A tyrosine on a beta strand stood at the heart of this site, with a helix bearing leucines, a glutamate and another tyrosine close by. It belonged to our target, a DUF5615 domain-containing protein from Halococcus.

Here is the target: MAYRILCDENVDPHTVQYLEREGHEAIHVGQALALGVDDHEVAAYAHENEMVILTNDTDFLDPSLHPDRTVLFYTNNRIPAYELAALVAELTEYYPSQNDLPDELYLAEKNG

And here is the starting nanobody: EVQLVESGGGLVQAGGSLRLSCVASGIPIYLFYFAWYRQPPGNERDWVATIAGDSTKYADSVKGRFTVSRDNAKNTLYLQMNSLEPEDTATYYCWDRFRDIWGQGTLVTVSS

Predicted complex (target, then binder):
Amino acid sequence: MAYRILCDENVDPHTVQYLEREGHEAIHVGQALALGVDDHEVAAYAHENEMVILTNDTDFLDPSLHPDRTVLFYTNNRIPAYELAALVAELTEYYPSQNDLPDELYLAEKNG
Amino acid sequence: EVQLVESGGGLVQAGGSLRLSCVASGIPIYLFYFAWYRQPPGNERDWVATIAGDSTKYADSVKGRFTVSRDNAKNTLYLQMNSLEPEDTATYYCWDRFRDIWGQGTLVTVSS
């Protein structure tokens, strides 16, 4: 499996299924923790479980949130779940190991 | 290997416009963090604009006059420069933050 991904609460839950079809391990924060949990709790959980956070919430871009976090950040709240998962899947061509990912990585739509 | 090649520089009169291009190879421009910098003659490189995902930001000195954009199909970043002033004279560089790769630069000269 290429990456271990925690989908933040605003991510369409169907994204988990598409990520798994692409070979990733994925879970939504609503299943792993609960909806509405503090961003610090989400970051702590991701760190403890060696997960990359997939989110559109700029609060996760603050390095003071948690000392060790890796964030895949997108801005289009209307991006289809399959397309978001495809963007993440494409990263493995450039970052074959999760440990090669930068602390923050910004995703834009292909059709932008 | 990742390469960035700038073009579109030249001599333009004050008040004029130019569009710079940065063609990327080896990396999709919609997955990463890119910026434009400029180096005036005899000075340090100054930040001009950033495009990260769908987010754009500008230095105060160019805000309202310069626009950064991208064409994903051509794997090209653009810097549209309007209302050019002699102080905009510089070599303009495209930069990939995550790989710390610079283009070779394109010279813009704004005459009064």
């Amino acid at each position: 499996m290429a990456y271990r991904i925690l989908c933040d609460e605003n991510v369409d839950p169907h994204t988990v299924q598409y990520l798994e079809r692409e070979g990733h391990e994925a879970i939504h924060v609503g299943q792993a923790l609960a909806l509405g949990v503090d961003d610090h709790e989400v970051a702590a959980y991701a760190h403890e479980n060696e997960m990359v956070i997939l989110t559109n919430d700029t609060d996760f871009l603050d390095p003071s949130l948690h000392p060790d976090r890796t964030v895949l950040f997108y801005t289009n709240n209307r991006i289809p779940a399959y397309e978001l998962a495809a963007l993440v899947a494409e990263l493995t061509e450039y970052y074959p190991s999760q440990n090669d990912l930068p602390d923050e990585l910004y995703l834009a739509e292909k059709n932008g | 290997e990742v390469q960035l090649v700038e073009s579109g520089g030249g001599l333009v009169q004050a008040g004029g416009s130019l569009r710079l291009s940065c063609v990327a190879s080896g990396i999709p421009i919609y997955l990463f963090y890119f910026a434009w910098y400029r180096q005036p003659p005899g000075n340090e490189r100054d930040w001009v604009a950033t495009i990260a995902g769908d987010s754009t930001k500008y230095a105060d000195s160019v805000k309202g006059r310069f626009t950064v954009s991208r064409d994903n199909a051509k794997n090209t970043l653009y810097l549209q420069m309007n209302s050019l002033e002699p102080e905009d004279t510089a070599t303009y560089y495209c930069w990939d933050r995550f790989r710390d790769i610079w283009g070779q630069g394109t010279l813009v000269t704004v005459s009064s």

Every structure and binding effect we will discuss was predicted by computer, not measured. Numbering runs sequentially along each chain, without an antibody scheme.

At the outset, the binder's CDR1 loop spanned the target's helix around Glu90 and its strand around Tyr106. CDR2 reached target Thr75, Tyr106 and Ala108, while CDR3 lay near target Glu104. Each mutant was made from the current lead, initially this design.

## Mutant 1

We began with P28W and L31M in CDR1, plus G53F in CDR2. Pro28 had rested on target Tyr94, Leu31 had lain along the same helix, and Gly53 had grazed target Tyr106 through Ala108. The mutant ranked worse. No reliable pose emerged, so crowding by the new rings was only a possibility.

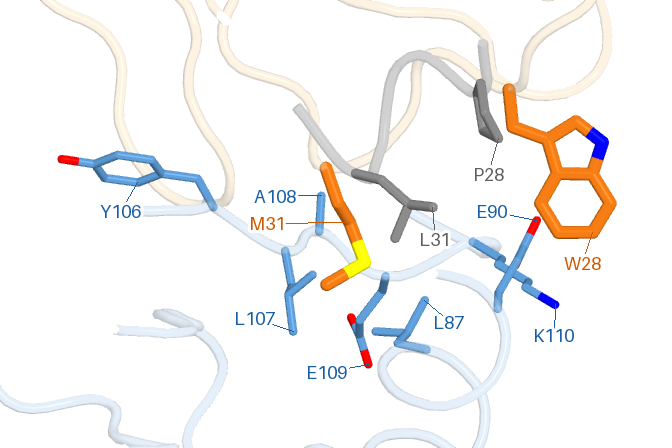
P28W and L31M laid onto the earlier pose near target Glu90 and Tyr106, with old side chains gray, new ones orange and target residues blue. Here and below, any dashes link polar atoms that lie close in one sampled model; some don't hold up in repeat predictions, and the text doesn't count them.

## Mutant 2

Next came Y30R alone. This CDR1 tyrosine had touched target Leu87 and Lys110, hydrogen-bonded to Glu90 and paired backbones with Ala108. Computed binding went down, and the binder's placement became uncertain. Offering the glutamate a positive charge apparently could not replace the ring in this setting.

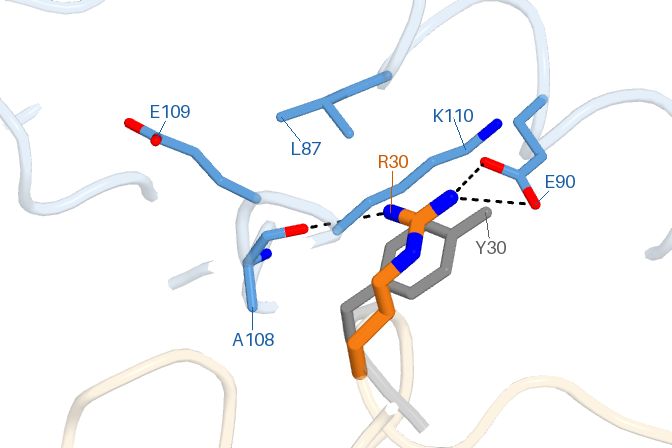
Y30R beside target Leu87, Glu90 and Lys110.

## Mutant 3

What about gentler edits? Y30F removed the hydroxyl near target Glu90, and D54N neutralized the CDR2 aspartate that had hydrogen-bonded to target Thr75. The pair was predicted to be harmful. Either polar contact might have mattered, but there was no dependable structure to consult.

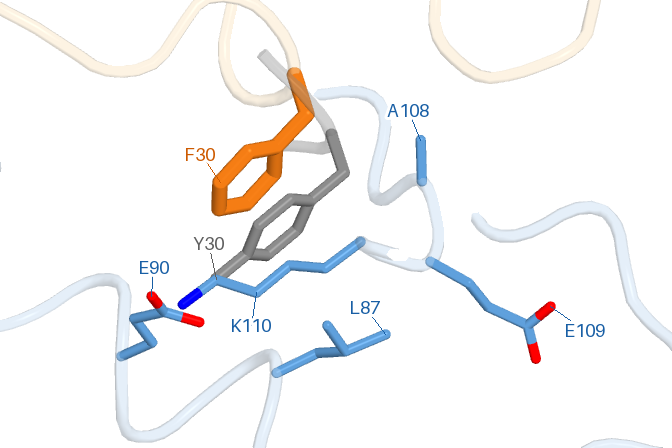
Y30F with target Leu87, Glu90 and Ala108.

## Mutant 4

L31P, A52G and R99K altered every CDR. Leu31 had contacted target Glu90, Leu91 and Tyr94, Ala52 had leaned on target Tyr106, and Arg99 had skimmed target Tyr94 and Tyr95. This mutant ranked worse, with no clear binding arrangement. Proline lacks a backbone hydrogen donor and glycine adds flexibility, so either could have unsettled a loop.

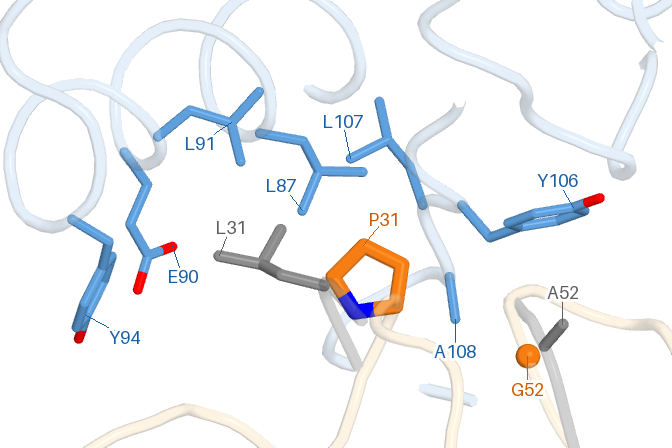
L31P and A52G laid onto the earlier pose, near target Leu91, Tyr94 and Tyr106.

## Mutant 5

Y30R returned, accompanied by L31F and F98T. Tyr30 and Leu31 had met the target's helix, while Phe98 in CDR3 had covered target Pro102, Glu104 and Leu105. The modelled interaction got stronger, and this became the current lead.

Arg30 formed a salt bridge with target Glu90 and a hydrogen bond to the Ala108 backbone, although it sat near the positively charged Lys110. Binder Phe31 kept the helix contacts and added a backbone hydrogen bond with target Tyr106. Thr98 touched only target Pro102. Elsewhere, binder Ile27 gained target Tyr95, and framework Asn72 lost some contact. Since Y30R alone had ranked worse, its companions presumably made the difference, perhaps by seating CDR1 against the strand.

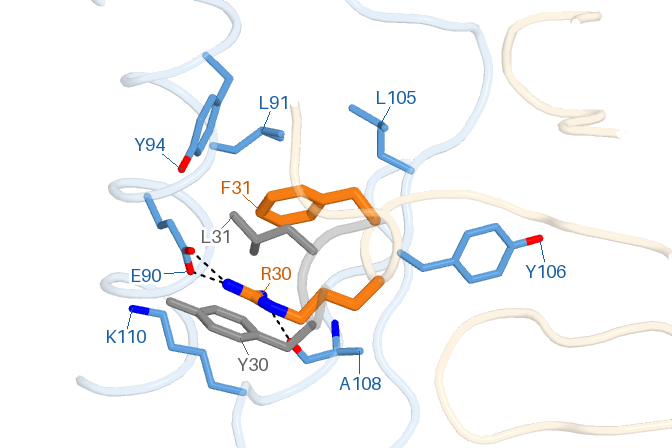
Y30R and L31F among target Glu90, Leu91, Tyr94 and Tyr106.

## Mutant 6

On that new background, F31L restored leucine where Phe31 had joined the target's helix and strand, and T98V replaced the threonine on target Pro102. Computed binding dropped sharply, leaving no trustworthy pose. Losing the ring was a plausible cause, though the valine could have contributed.

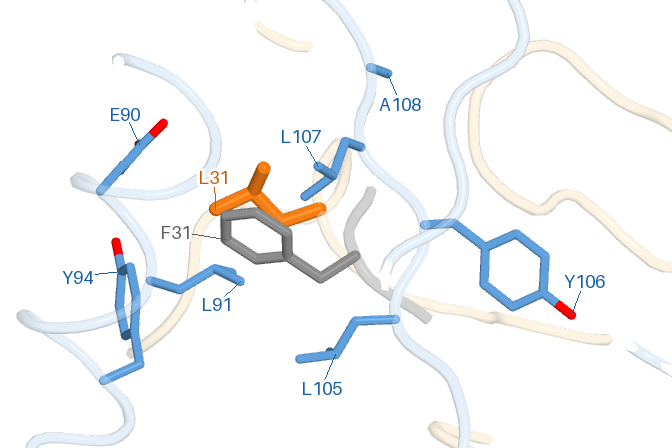
F31L near target Glu90, Leu91 and Tyr106.

## Mutant 7

P28L replaced the proline on target Tyr94, while R30Y exchanged the salt-bridge partner of target Glu90 for the original tyrosine. The result ranked far worse and could not be placed with confidence. Perhaps the loop needed proline's stiffness, or tyrosine no longer suited its neighbours.

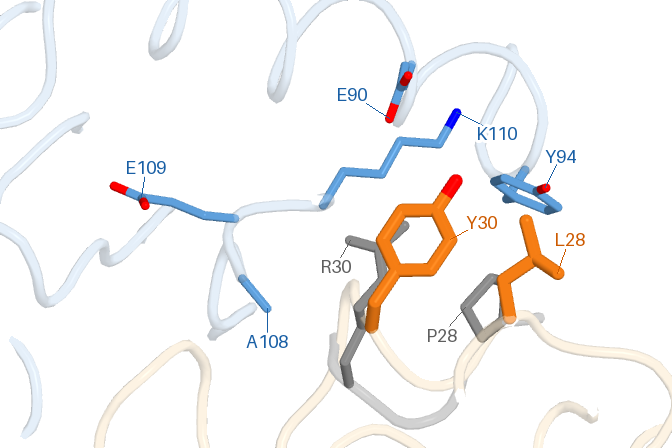
R30Y and P28L beside target Glu90, Tyr94 and Lys110.

## Mutant 8

R30I removed the charge facing target Glu90, and F32W enlarged the CDR1 ring against target Leu105. Together they were expected to hurt badly. With the pose unresolved, a lost salt bridge and excess bulk both remained candidates.

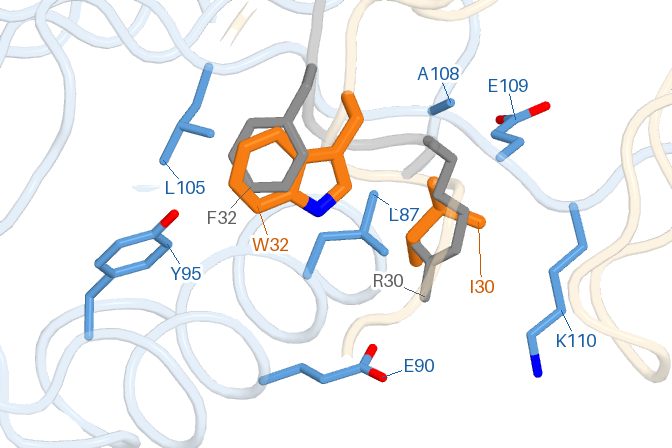
R30I and F32W with target Glu90, Tyr95 and Leu105.

## Mutant 9

G53Y put a ring where glycine had brushed target Tyr106 and Ala108, and R97E reversed the CDR3 charge paired with target Glu104. The modelled interaction got much weaker. No convincing complex appeared, though repulsion between glutamates or crowding at CDR2 would have made chemical sense.

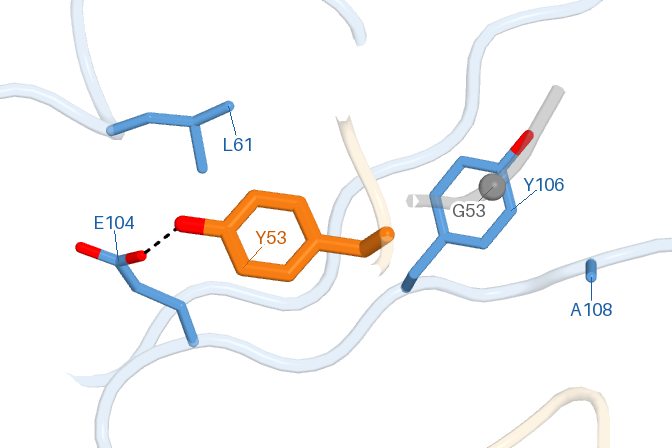
G53Y near target Leu61, Tyr106 and Ala108.

## Mutant 10

Back in CDR1 came I27P, F31V and F32L. Ile27 had lain against target Tyr94 and Tyr95, Phe31 against the target's helix, and Phe32 against target Leu105. The combination was predicted to be very harmful, and its geometry was uncertain. Constraining the backbone while removing both rings may have cost too much packing.

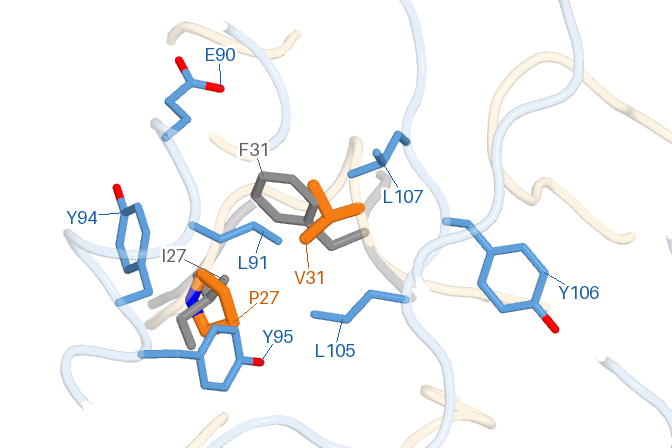
F31V and I27P alongside target Leu91, Tyr94 and Tyr95.

## Mutant 11

F32L appeared again, now with R99H. Phe32 had pressed on target Leu105, whereas Arg99 had scarcely reached target Tyr95. Computed binding went up, and both edits were carried forward.

His99 hydrogen-bonded to target Tyr95, while Leu32 made only glancing contact. Binder Asp54 settled against target Thr75, though Phe31 lost target Tyr94 and Asn72 lost its bond to target Lys110. The shorter histidine may have suited the tyrosine better, but neither edit was tested alone.

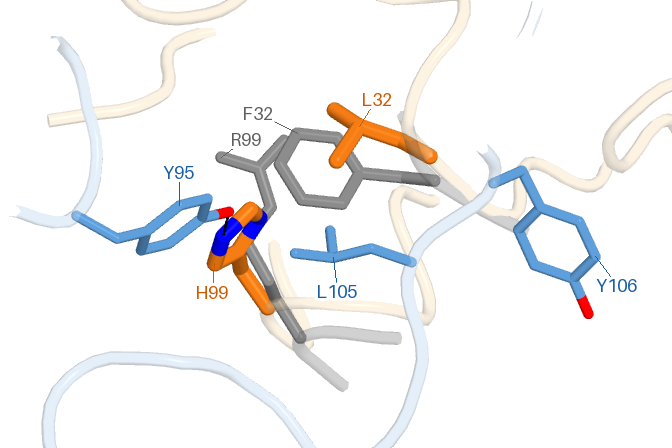
F32L and R99H with target Tyr95, Leu105 and Tyr106.

## Mutant 12

F34M changed a residue at the end of CDR1 that had no lasting contact with the target. It ranked better and joined the current lead. Methionine made no consistent contact either, so the interface did not explain the gain; altered packing within the nanobody was one guess.

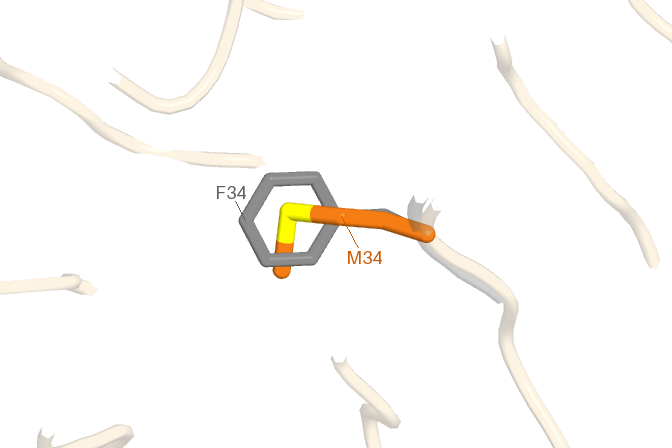
F34M, with no target residue close enough to draw.

## Mutant 13

F31L and L32F swapped neighbouring side chains. Phe31 had touched target Glu90, Leu91 and Leu107, while Leu32 had hardly met the strand. Computed binding fell steeply.

The pose shifted. Leu31 kept the backbone bond to target Tyr106, Phe32 reached target Pro102 and Leu105, and CDR2 rearranged around target Thr75, but binder Ile27 left target Tyr94 and Tyr95. Where the ring sat seemed to matter for seating the whole loop.

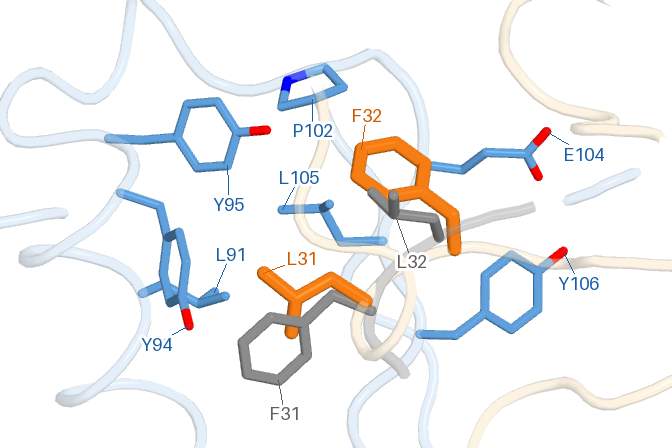
F31L and L32F among target Leu91, Pro102, Leu105 and Tyr106.

## Mutant 14

F31A alone trimmed away the ring that had met target Glu90, Leu91 and Leu107. The modelled interaction weakened. Ala31 touched target Leu105 and kept its backbone bond, and binder Pro28 gained target Tyr95, but Ile27 again lost its tyrosine contacts. Here we had isolated evidence that the ring contributed something beyond backbone pairing, probably by filling space against the helix.

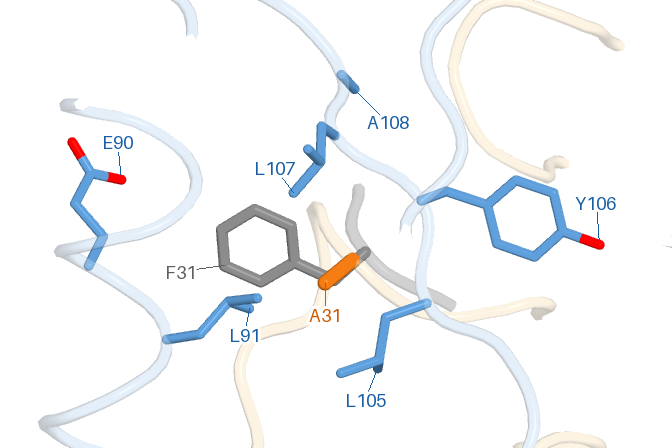
F31A beside target Glu90, Leu91, Leu105 and Leu107.

## Mutant 15

G26S and P28M both sat by target Tyr94, which the binder's Gly26 had grazed and Pro28 had rested against. This mutant ranked far worse. Serine and methionine made much the same contacts, leaving the drop unexplained. Glycine and proline have unusual backbone preferences, so loop shape may have suffered.

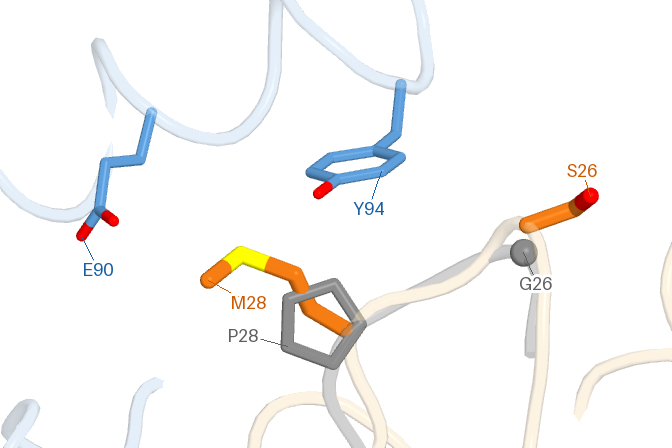
P28M and G26S near target Glu90 and Tyr94.

## Mutant 16

Y33R replaced the CDR1 ring lying on target Tyr106, and R97H removed the CDR3 arginine paired with target Glu104. The pair was predicted to be helpful, and both were kept.

Arg33 took over the salt bridge to target Glu104 and also hydrogen-bonded to Tyr106, while the binder's His97 had no persistent contact. Position 33 may have been a better home for the charge, since arginine there could engage both strand residues.

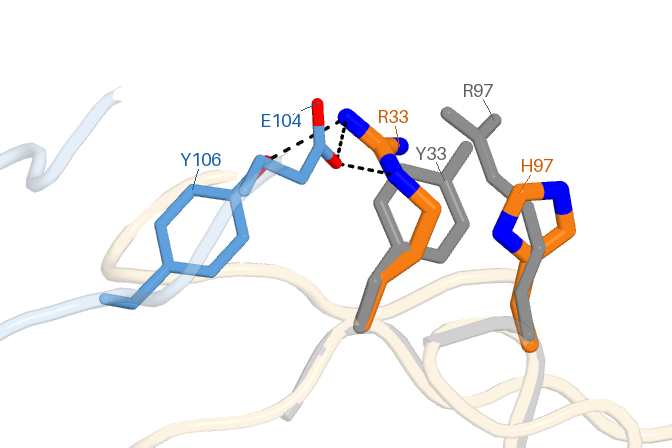
Y33R and R97H with target Glu104 and Tyr106.

## What this target wanted

That last mutant was the best overall, ranking far better than the start, with a confidently predicted interface. It carried Y30R, L31F, F32L, Y33R, F34M, R97H, F98T and R99H.

Here is its sequence: EVQLVESGGGLVQAGGSLRLSCVASGIPIRFLRMAWYRQPPGNERDWVATIAGDSTKYADSVKGRFTVSRDNAKNTLYLQMNSLEPEDTATYYCWDHTHDIWGQGTLVTVSS

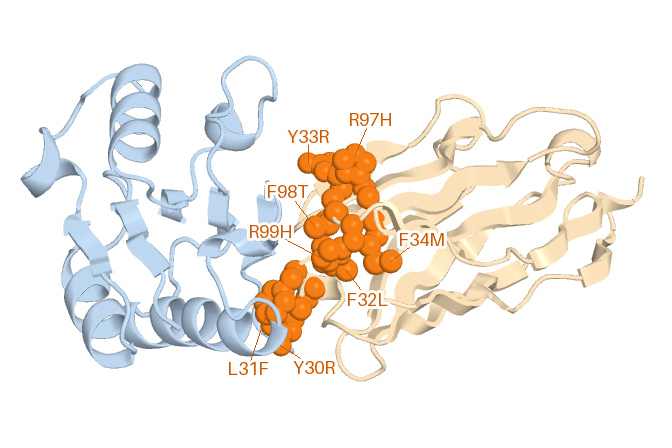
The whole final complex, with the target pale blue, the binder pale orange and side chains that differ from the start as orange spheres.

So what did the predictions favor? CDR1 carried most of the interface. It did best with phenylalanine at 31, its ring against target Glu90 and Leu91 and its backbone paired with Tyr106. On either side, binder arginines at 30 and 33 answered target Glu90 and Glu104, although both entered the current lead alongside other edits. The binder's nonpolar Ile27 and Pro28 covered target Tyr94, with the isoleucine also reaching Tyr95.

Around that core, the favored binder placed a small Ala52 on target Tyr106 and a compact Thr98 on target Pro102. Its polar Asp54, Asn72 and His99 hydrogen-bonded to target Thr75, the Lys110 backbone and Tyr95, respectively. Methionine was preferred to phenylalanine at binder position 34, for reasons the contacts did not reveal.

The predictions argued most clearly against shrinking the binder's Phe31. More tentatively, because those edits came in combinations, they discouraged bulky rings at 53, a negative charge facing target Glu104, and disturbing the glycine, isoleucine and proline that opened CDR1.